The target is a MogA/MoaB family molybdenum cofactor biosynthesis protein from Micrococcales.

Target sequence: MTAEPTRGRAAVVVVSTQAAADPALDRTGPVIVDWLRDRGFTTSDPIIVPDGGAITETVTAELLADARVVITTGGTGVTPTDRTPEAVAGLIDLELPGITEEIRRRGLAGAGPTALLTRGVAGVTNAGCLLVTLPGSRGGVSDGLAVLDGVLDHVVAQVHGEGHAPRSAS

Starting minibinder: DDDEIKDILQRVVQILEPLRRNKIDLSDESIENIVKRVAEKYPDDDDDKDLKRALEEEFLKQMKKR

This is the structural model for those sequences.
Amino acid sequence: MTAEPTRGRAAVVVVSTQAAADPALDRTGPVIVDWLRDRGFTTSDPIIVPDGGAITETVTAELLADARVVITTGGTGVTPTDRTPEAVAGLIDLELPGITEEIRRRGLAGAGPTALLTRGVAGVTNAGCLLVTLPGSRGGVSDGLAVLDGVLDHVVAQVHGEGHAPRSAS
Amino acid sequence: DDDEIKDILQRVVQILEPLRRNKIDLSDESIENIVKRVAEKYPDDDDDKDLKRALEEEFLKQMKKR
């Protein structure tokens, strides 16, 4: 029995120095990969880069290889090596700040005021890829995927002009 | 193959447009890293050098615009 993905390629980039040295320490990448595969995307194992590493280059290469969704995890706090938002923000054409705001709101309710320190970004690239940076914690990933569950199909359909007639809106 | 290379090069133009608009430059080292990573995803023994050269040329063209 063969199931063929119909939604194109997605990629997961894990930003973690510990996981780059020892992939068995990656506790979030596989969760995101499974989440994407369950939703019909062809998704390789996580690509792991160290904090402060080649994040821009890694994400850019996935976009050039026609990724329709790229999700990163890690590097969104305020330490000197937390640079994921800066590494990818220039690739975003249409910002989607509501996604990151809702992730932060959920973190505030669950983890408390330290959720205010997260600096994730989200948006759509000029070639139509949904790009979202998630926190590196398991709770932050869980919050992020719950938010994306509500909007993923809609964003993909709008970007490609497929599937559903747009709702009338002024 | 040639159709795949054309598609990749078109995406270079599209993906880099926001960077150009905001005057954000990629270093030579970053471009080399990106080219290497893309080439690894398209392992065709006969065309690997052609893809790398085409990518490098397109990046140079897009990032040198003033």

All structures and outcomes here are predicted by a model, and none has been checked in the lab.

The first variant is Glu17Lys, in the binder's helix 1, where the glutamate hydrogen-bonds to target Asn126. The change is predicted to be tolerated, with no gain, so the starting design remains the baseline. Lysine only grazes Asn126, which suggests that the hydrogen bond is worth little.

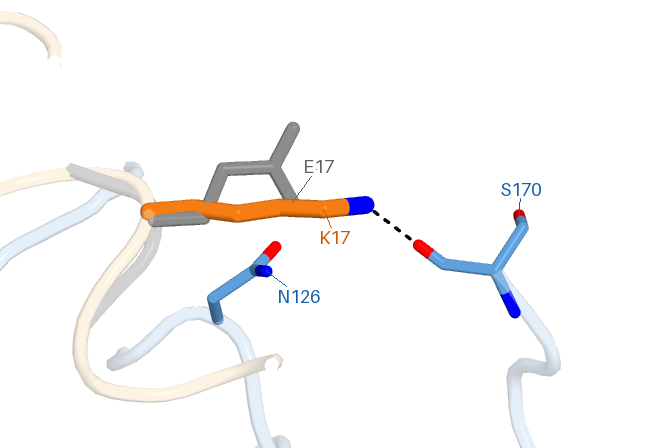
Glu17Lys beside target Asn126 and Ser170, with the old side chain in gray, the new one in orange and target residues in blue. Dashes in these pictures mark polar contacts in a single prediction; the description keeps to bonds found in a majority of the models.

Ile15Val trims a helix 1 side chain that rests against target Leu63 and Leu64. Predicted affinity rises, and this becomes the baseline. Valine keeps contact with both leucines, so the smaller hydrophobic group may simply fit more comfortably.

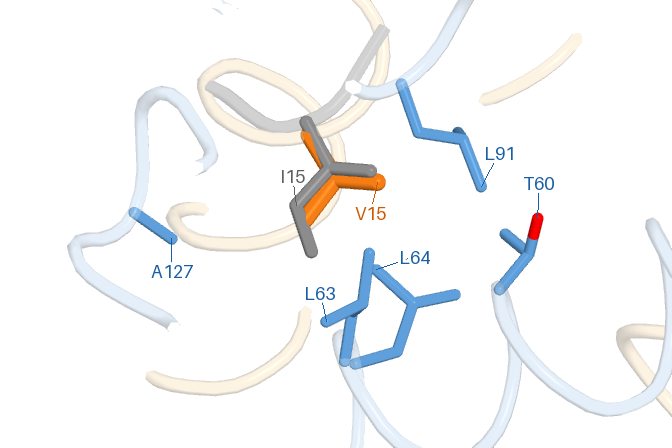
Ile15Val among target Thr60, Leu63, Leu64, Leu91 and Ala127.

Next, Ile8Asp is paired with Tyr42Met. Binder Ile8, in helix 1, brushes target Leu64, while Tyr42, in the loop after helix 2, lies against target Ala65. The pair is expected to hurt badly and is dropped. The model cannot place this binder reliably; a charge near a hydrophobic patch and the loss of a ring are both plausible causes.

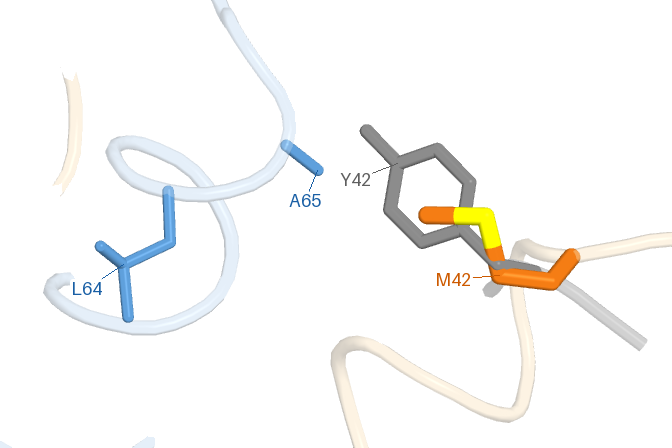
Tyr42Met near target Leu64 and Ala65.

Gln10Glu alters a helix 1 residue with no consistent target contact. Predicted affinity holds level, and the baseline stays. Glutamate does not engage the target either, which probably explains why the added charge matters so little.

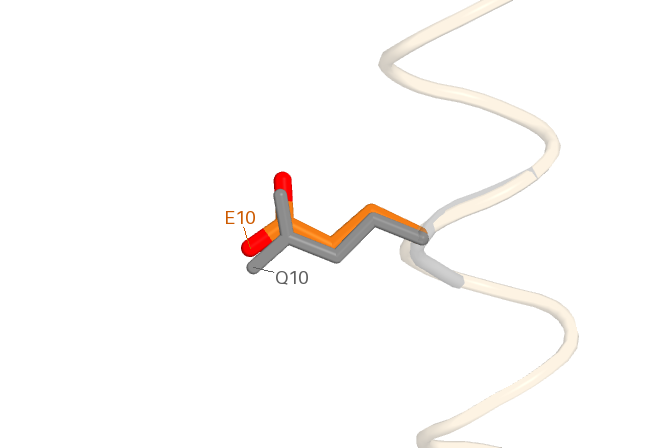
Gln10Glu, with no target residue near enough to show.

Tyr42Phe removes the hydroxyl from the loop residue lying against target Ala65. The result is a poorer predicted binder, so tyrosine stays. Phenylalanine still meets Ala65, and the contacts do not explain the loss.

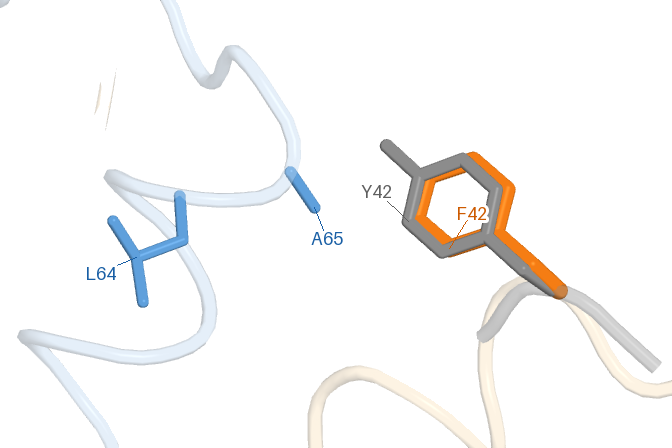
Tyr42Phe beside target Leu64 and Ala65.

Ile8Val shortens the helix 1 residue that just reaches target Leu64. It underperforms in silico and is set aside. Valine makes the same marginal contact, so the larger isoleucine may matter more for the binder's own packing.

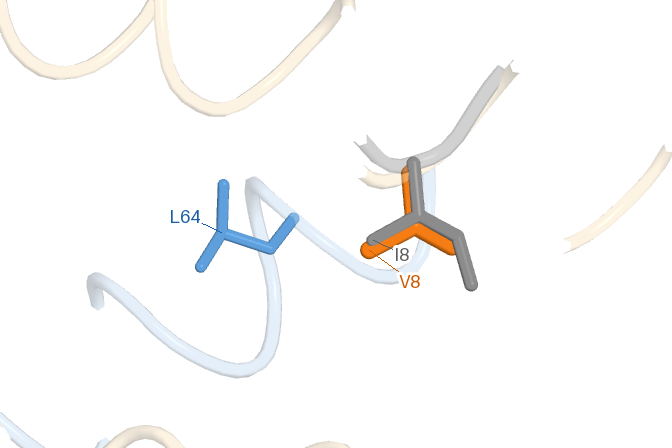
Ile8Val next to target Leu64.

Leu19Lys and Arg37Asn come together. Binder Leu19, in helix 1, covers target Gly90 and Leu91; Arg37, in helix 2, hydrogen-bonds to target Thr58 and lies along it and Ala61. Predicted affinity falls, and neither change is kept.

Lys19 now meets target Leu91, Ile92 and Asp93, while Asn37 only skims target Glu57 and Ala61. Binder Arg11, Arg20 and Ile24 gain contacts, but Pro18 leaves target Asp93 and Asn126, and Arg21 loses its salt bridge to Asp93. The rearrangement apparently costs more than it returns, and either change could be responsible.

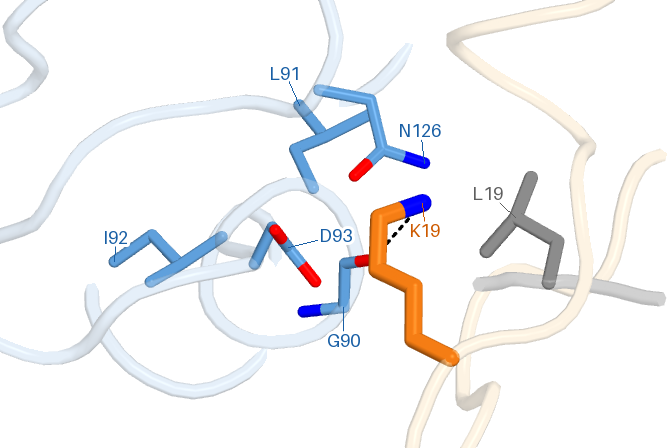
Leu19Lys, with the old binder overlaid on the new pose, near target Gly90, Leu91, Ile92, Asp93 and Asn126.

Arg21Asn replaces the helix 1 arginine that pairs with target Asp93. This is predicted to be severely damaging, so arginine is retained. Asparagine finds no lasting partner, and binder Pro18, Arg37 and Tyr42 lose their packing against target Asp93, Thr58 and Ala65, respectively. Such scattered losses suggest that the long, positive side chain helps hold the whole binder in position.

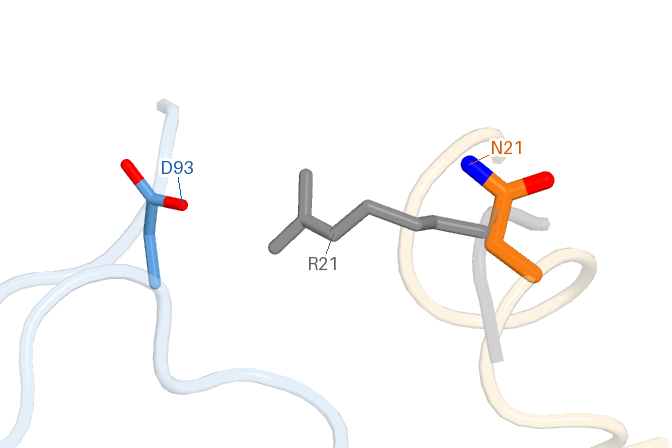
Arg21Asn with target Asp93.

In helix 2, Ile34Val is combined with Arg37His. The isoleucine sits against target Glu57 and Thr60, and the arginine spans target Thr58 and Ala61. The variant underperforms in silico by a wide margin and is discarded.

Val34 keeps its partners, but His37 reaches only Ala61, giving up the hydrogen bond to Thr58. Target Gly90 gains a backbone hydrogen bond from binder Asn22 and loses contact with binder Leu19. Reduced reach at position 37 would fit both the histidine and asparagine results, though neither change is tested alone.

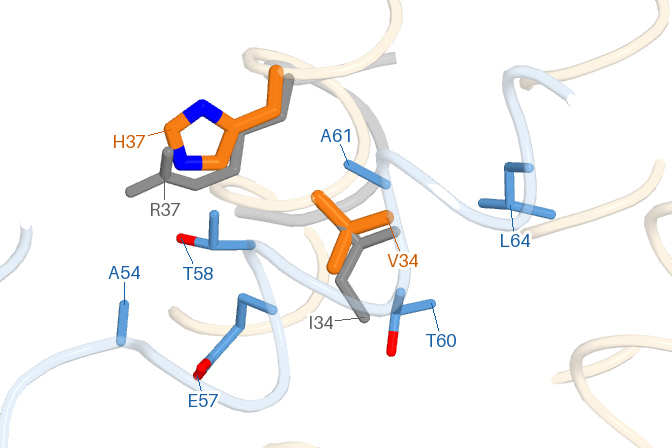
Arg37His and Ile34Val facing target Glu57, Thr58, Thr60 and Ala61.

Another variant joins Leu19Met to Lys41Asn. Binder Leu19 contacts target Gly90 and Leu91. Lys41, in helix 2, forms a salt bridge with target Glu62 and touches Ala65, while sitting near the target's positive Arg9. This is a much poorer predicted binder, and the baseline stands.

Met19 rests on Leu91 and makes a backbone-to-backbone hydrogen bond with Gly90, while Asn41 retains only Ala65. A short polar residue at 41 may give up Glu62 without offering anything in exchange, but this variant cannot separate the two changes.

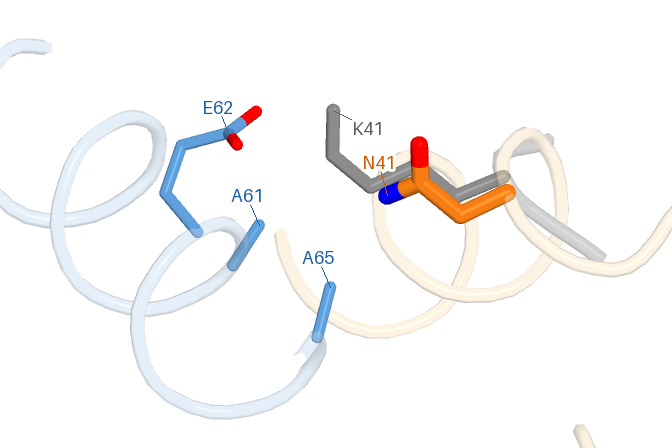
Lys41Asn beside target Ala61, Glu62 and Ala65.

Val12Tyr and Gln14Met both fall in helix 1. The valine touches target Leu64, and the glutamine lies against target Ala127 while its backbone hydrogen-bonds to target Asn126. Predicted affinity falls sharply, and both changes are left behind. No dependable pose emerges, so crowding of Leu64 by the bulky tyrosine is only a guess.

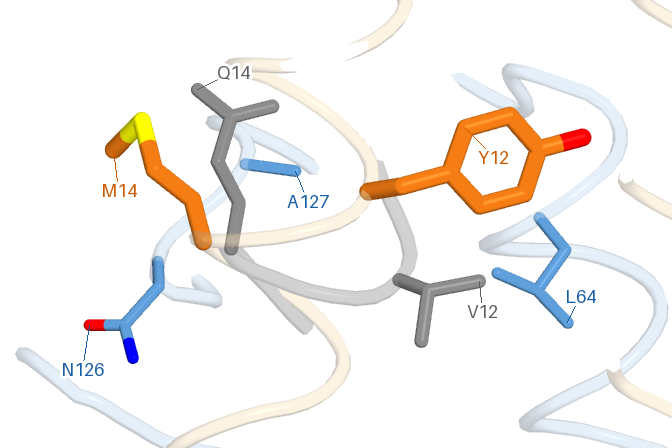
Gln14Met and Val12Tyr with target Leu64, Asn126 and Ala127.

Val12Ala comes with Pro18Thr, changing the valine on target Leu64 and the helix 1 proline against target Asp93 and Asn126. Together they are predicted to be tolerated but no better, so the baseline is unchanged. Ala12 still reaches Leu64, Thr18 contacts target Leu91, and binder Asn22 settles against target Gly90, hydrogen-bonding to its backbone. Both changes could be neutral, or a gain and a loss could cancel.

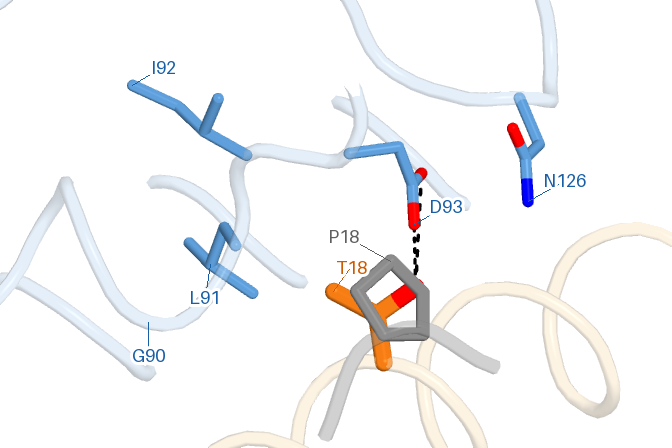
Pro18Thr near target Gly90, Leu91, Ile92, Asp93 and Asn126.

Pro18Thr is then paired with Lys41Leu. The proline touches target Asp93 and Asn126, and the lysine contacts target Glu62 and Ala65, close to Arg9. This variant outperforms the baseline in silico and replaces it, so both changes join Val15.

Thr18 again meets target Leu91, and binder Asn22 again engages target Gly90. Leu41 lies against Glu62 and Ala65, plausibly making up for the lost salt bridge through packing and relief of the repulsion from Arg9. Neither change is isolated, so the credit belongs to the pair.

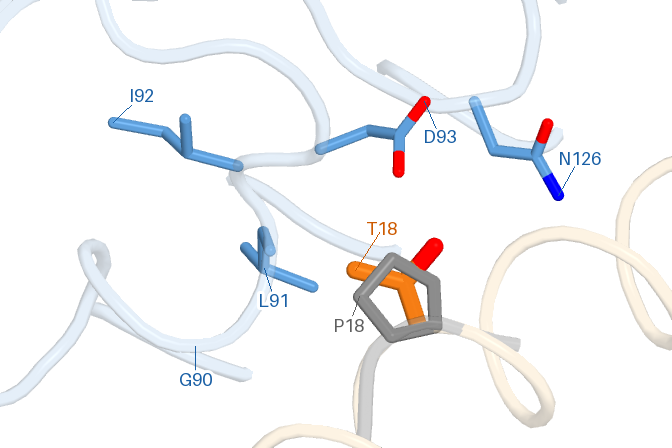
Pro18Thr with target Gly90 through Asp93, and Asn126.

Leu26Lys and Tyr42Phe alter two binder loop residues, the first grazing target Thr56 and the second resting on target Ala65. The combination is expected to hurt greatly and is not kept. Its pose is too uncertain to read contacts from. Tyr42Phe is already unfavorable alone, and a charge in place of Leu26 may additionally unsettle the binder's fold.

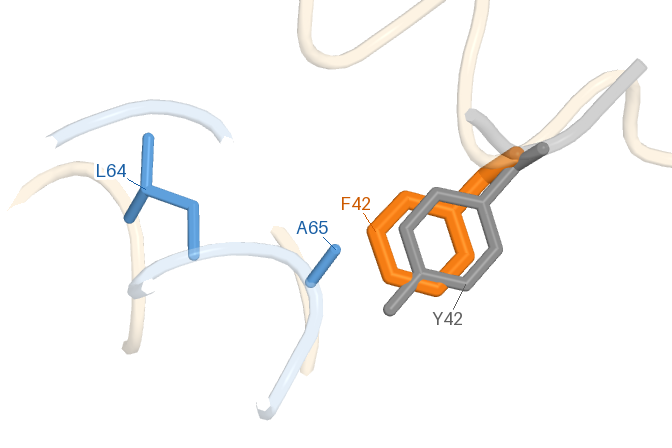
Tyr42Phe near target Leu64 and Ala65.

Leu19Met now appears alone, at the leucine covering target Gly90 and Leu91. Predicted affinity is essentially unchanged, and leucine stays. Methionine keeps the Leu91 contact, which seems to be enough. That points toward Lys41Asn as the main problem in the earlier pair, although the baseline has since changed.

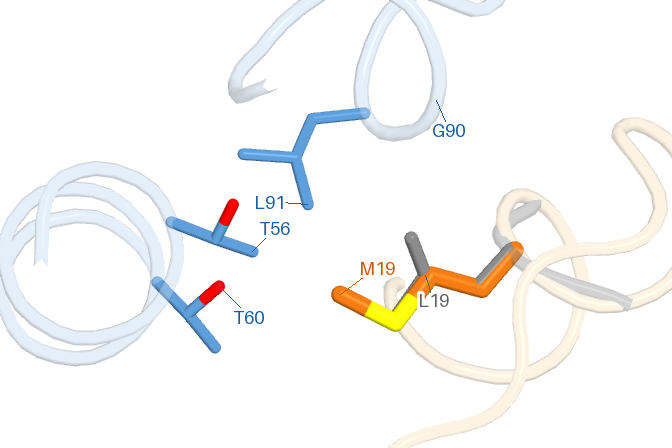
Leu19Met among target Thr56, Thr60, Gly90 and Leu91.

Leu41Ala cuts back the helix 2 side chain lying on target Glu62 and Ala65. The change is predicted to be damaging and is dropped. Alanine scarcely reaches Ala65, and binder Arg37 loses its hydrogen bond to target Thr58, although binder Ile34 picks up target Ala61. Alanine is as uncharged as leucine, so this position seems to need bulk as well.

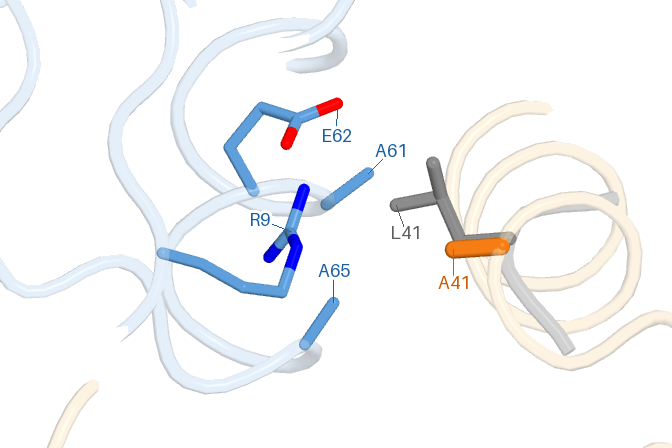
Leu41Ala with target Arg9, Ala61, Glu62 and Ala65.

Gln14Leu replaces a helix 1 residue that touches target Asn126 and Ala127 and bonds to Asn126 through its backbone. The variant matches the baseline in silico, so glutamine remains. Leucine loses Ala127 but keeps the packing and hydrogen bond with Asn126, presumably because a backbone bond depends little on the side chain.

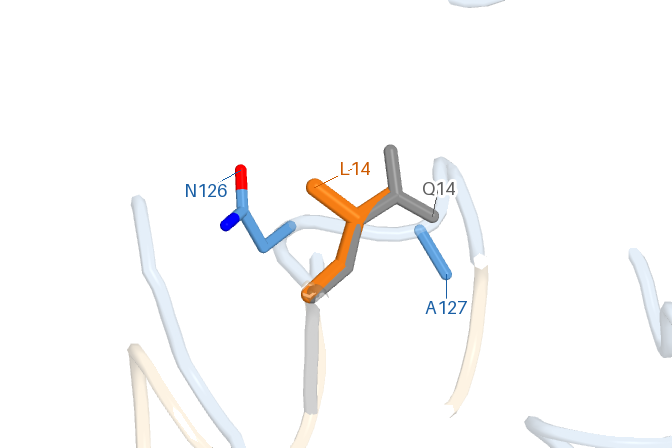
Gln14Leu beside target Asn126 and Ala127.

The best design overall carries Ile15Val, Pro18Thr and Lys41Leu. It is a better predicted binder than the start, and its interface is modelled with confidence.

Final sequence: DDDEIKDILQRVVQVLETLRRNKIDLSDESIENIVKRVAELYPDDDDDKDLKRALEEEFLKQMKKR

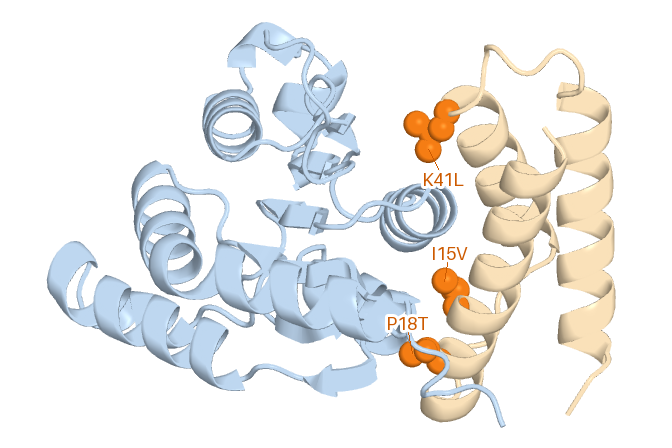
The final complex, with the target in pale blue, the binder in pale orange and the side chains that differ from the start as orange spheres.

For this target, the predictions favor compact hydrophobic side chains around target Leu63 and Leu64, supplied by binder Val12, Val15 and Val38 and backed by Phe59. Along the same target helix, they favor keeping binder Ile34, a long Arg37 that reaches target Thr58, a leucine-sized residue at 41 and tyrosine at 42. Around target Gly90 to Asp93, the clearest preference is for binder Arg21 and its salt bridge, accompanied by Thr18, leucine or methionine at 19, and Asn22 bonding to the target backbone.

Binder positions 10, 14 and 17 look permissive for the changes tried. The predictions argue against losing Arg21, shrinking Ile8 or Leu41, and removing the Tyr42 hydroxyl. With less certainty, since the evidence comes from paired changes, they also disfavor charges at 8, 19 or 26, a large ring at 12 and a shorter residue at 37.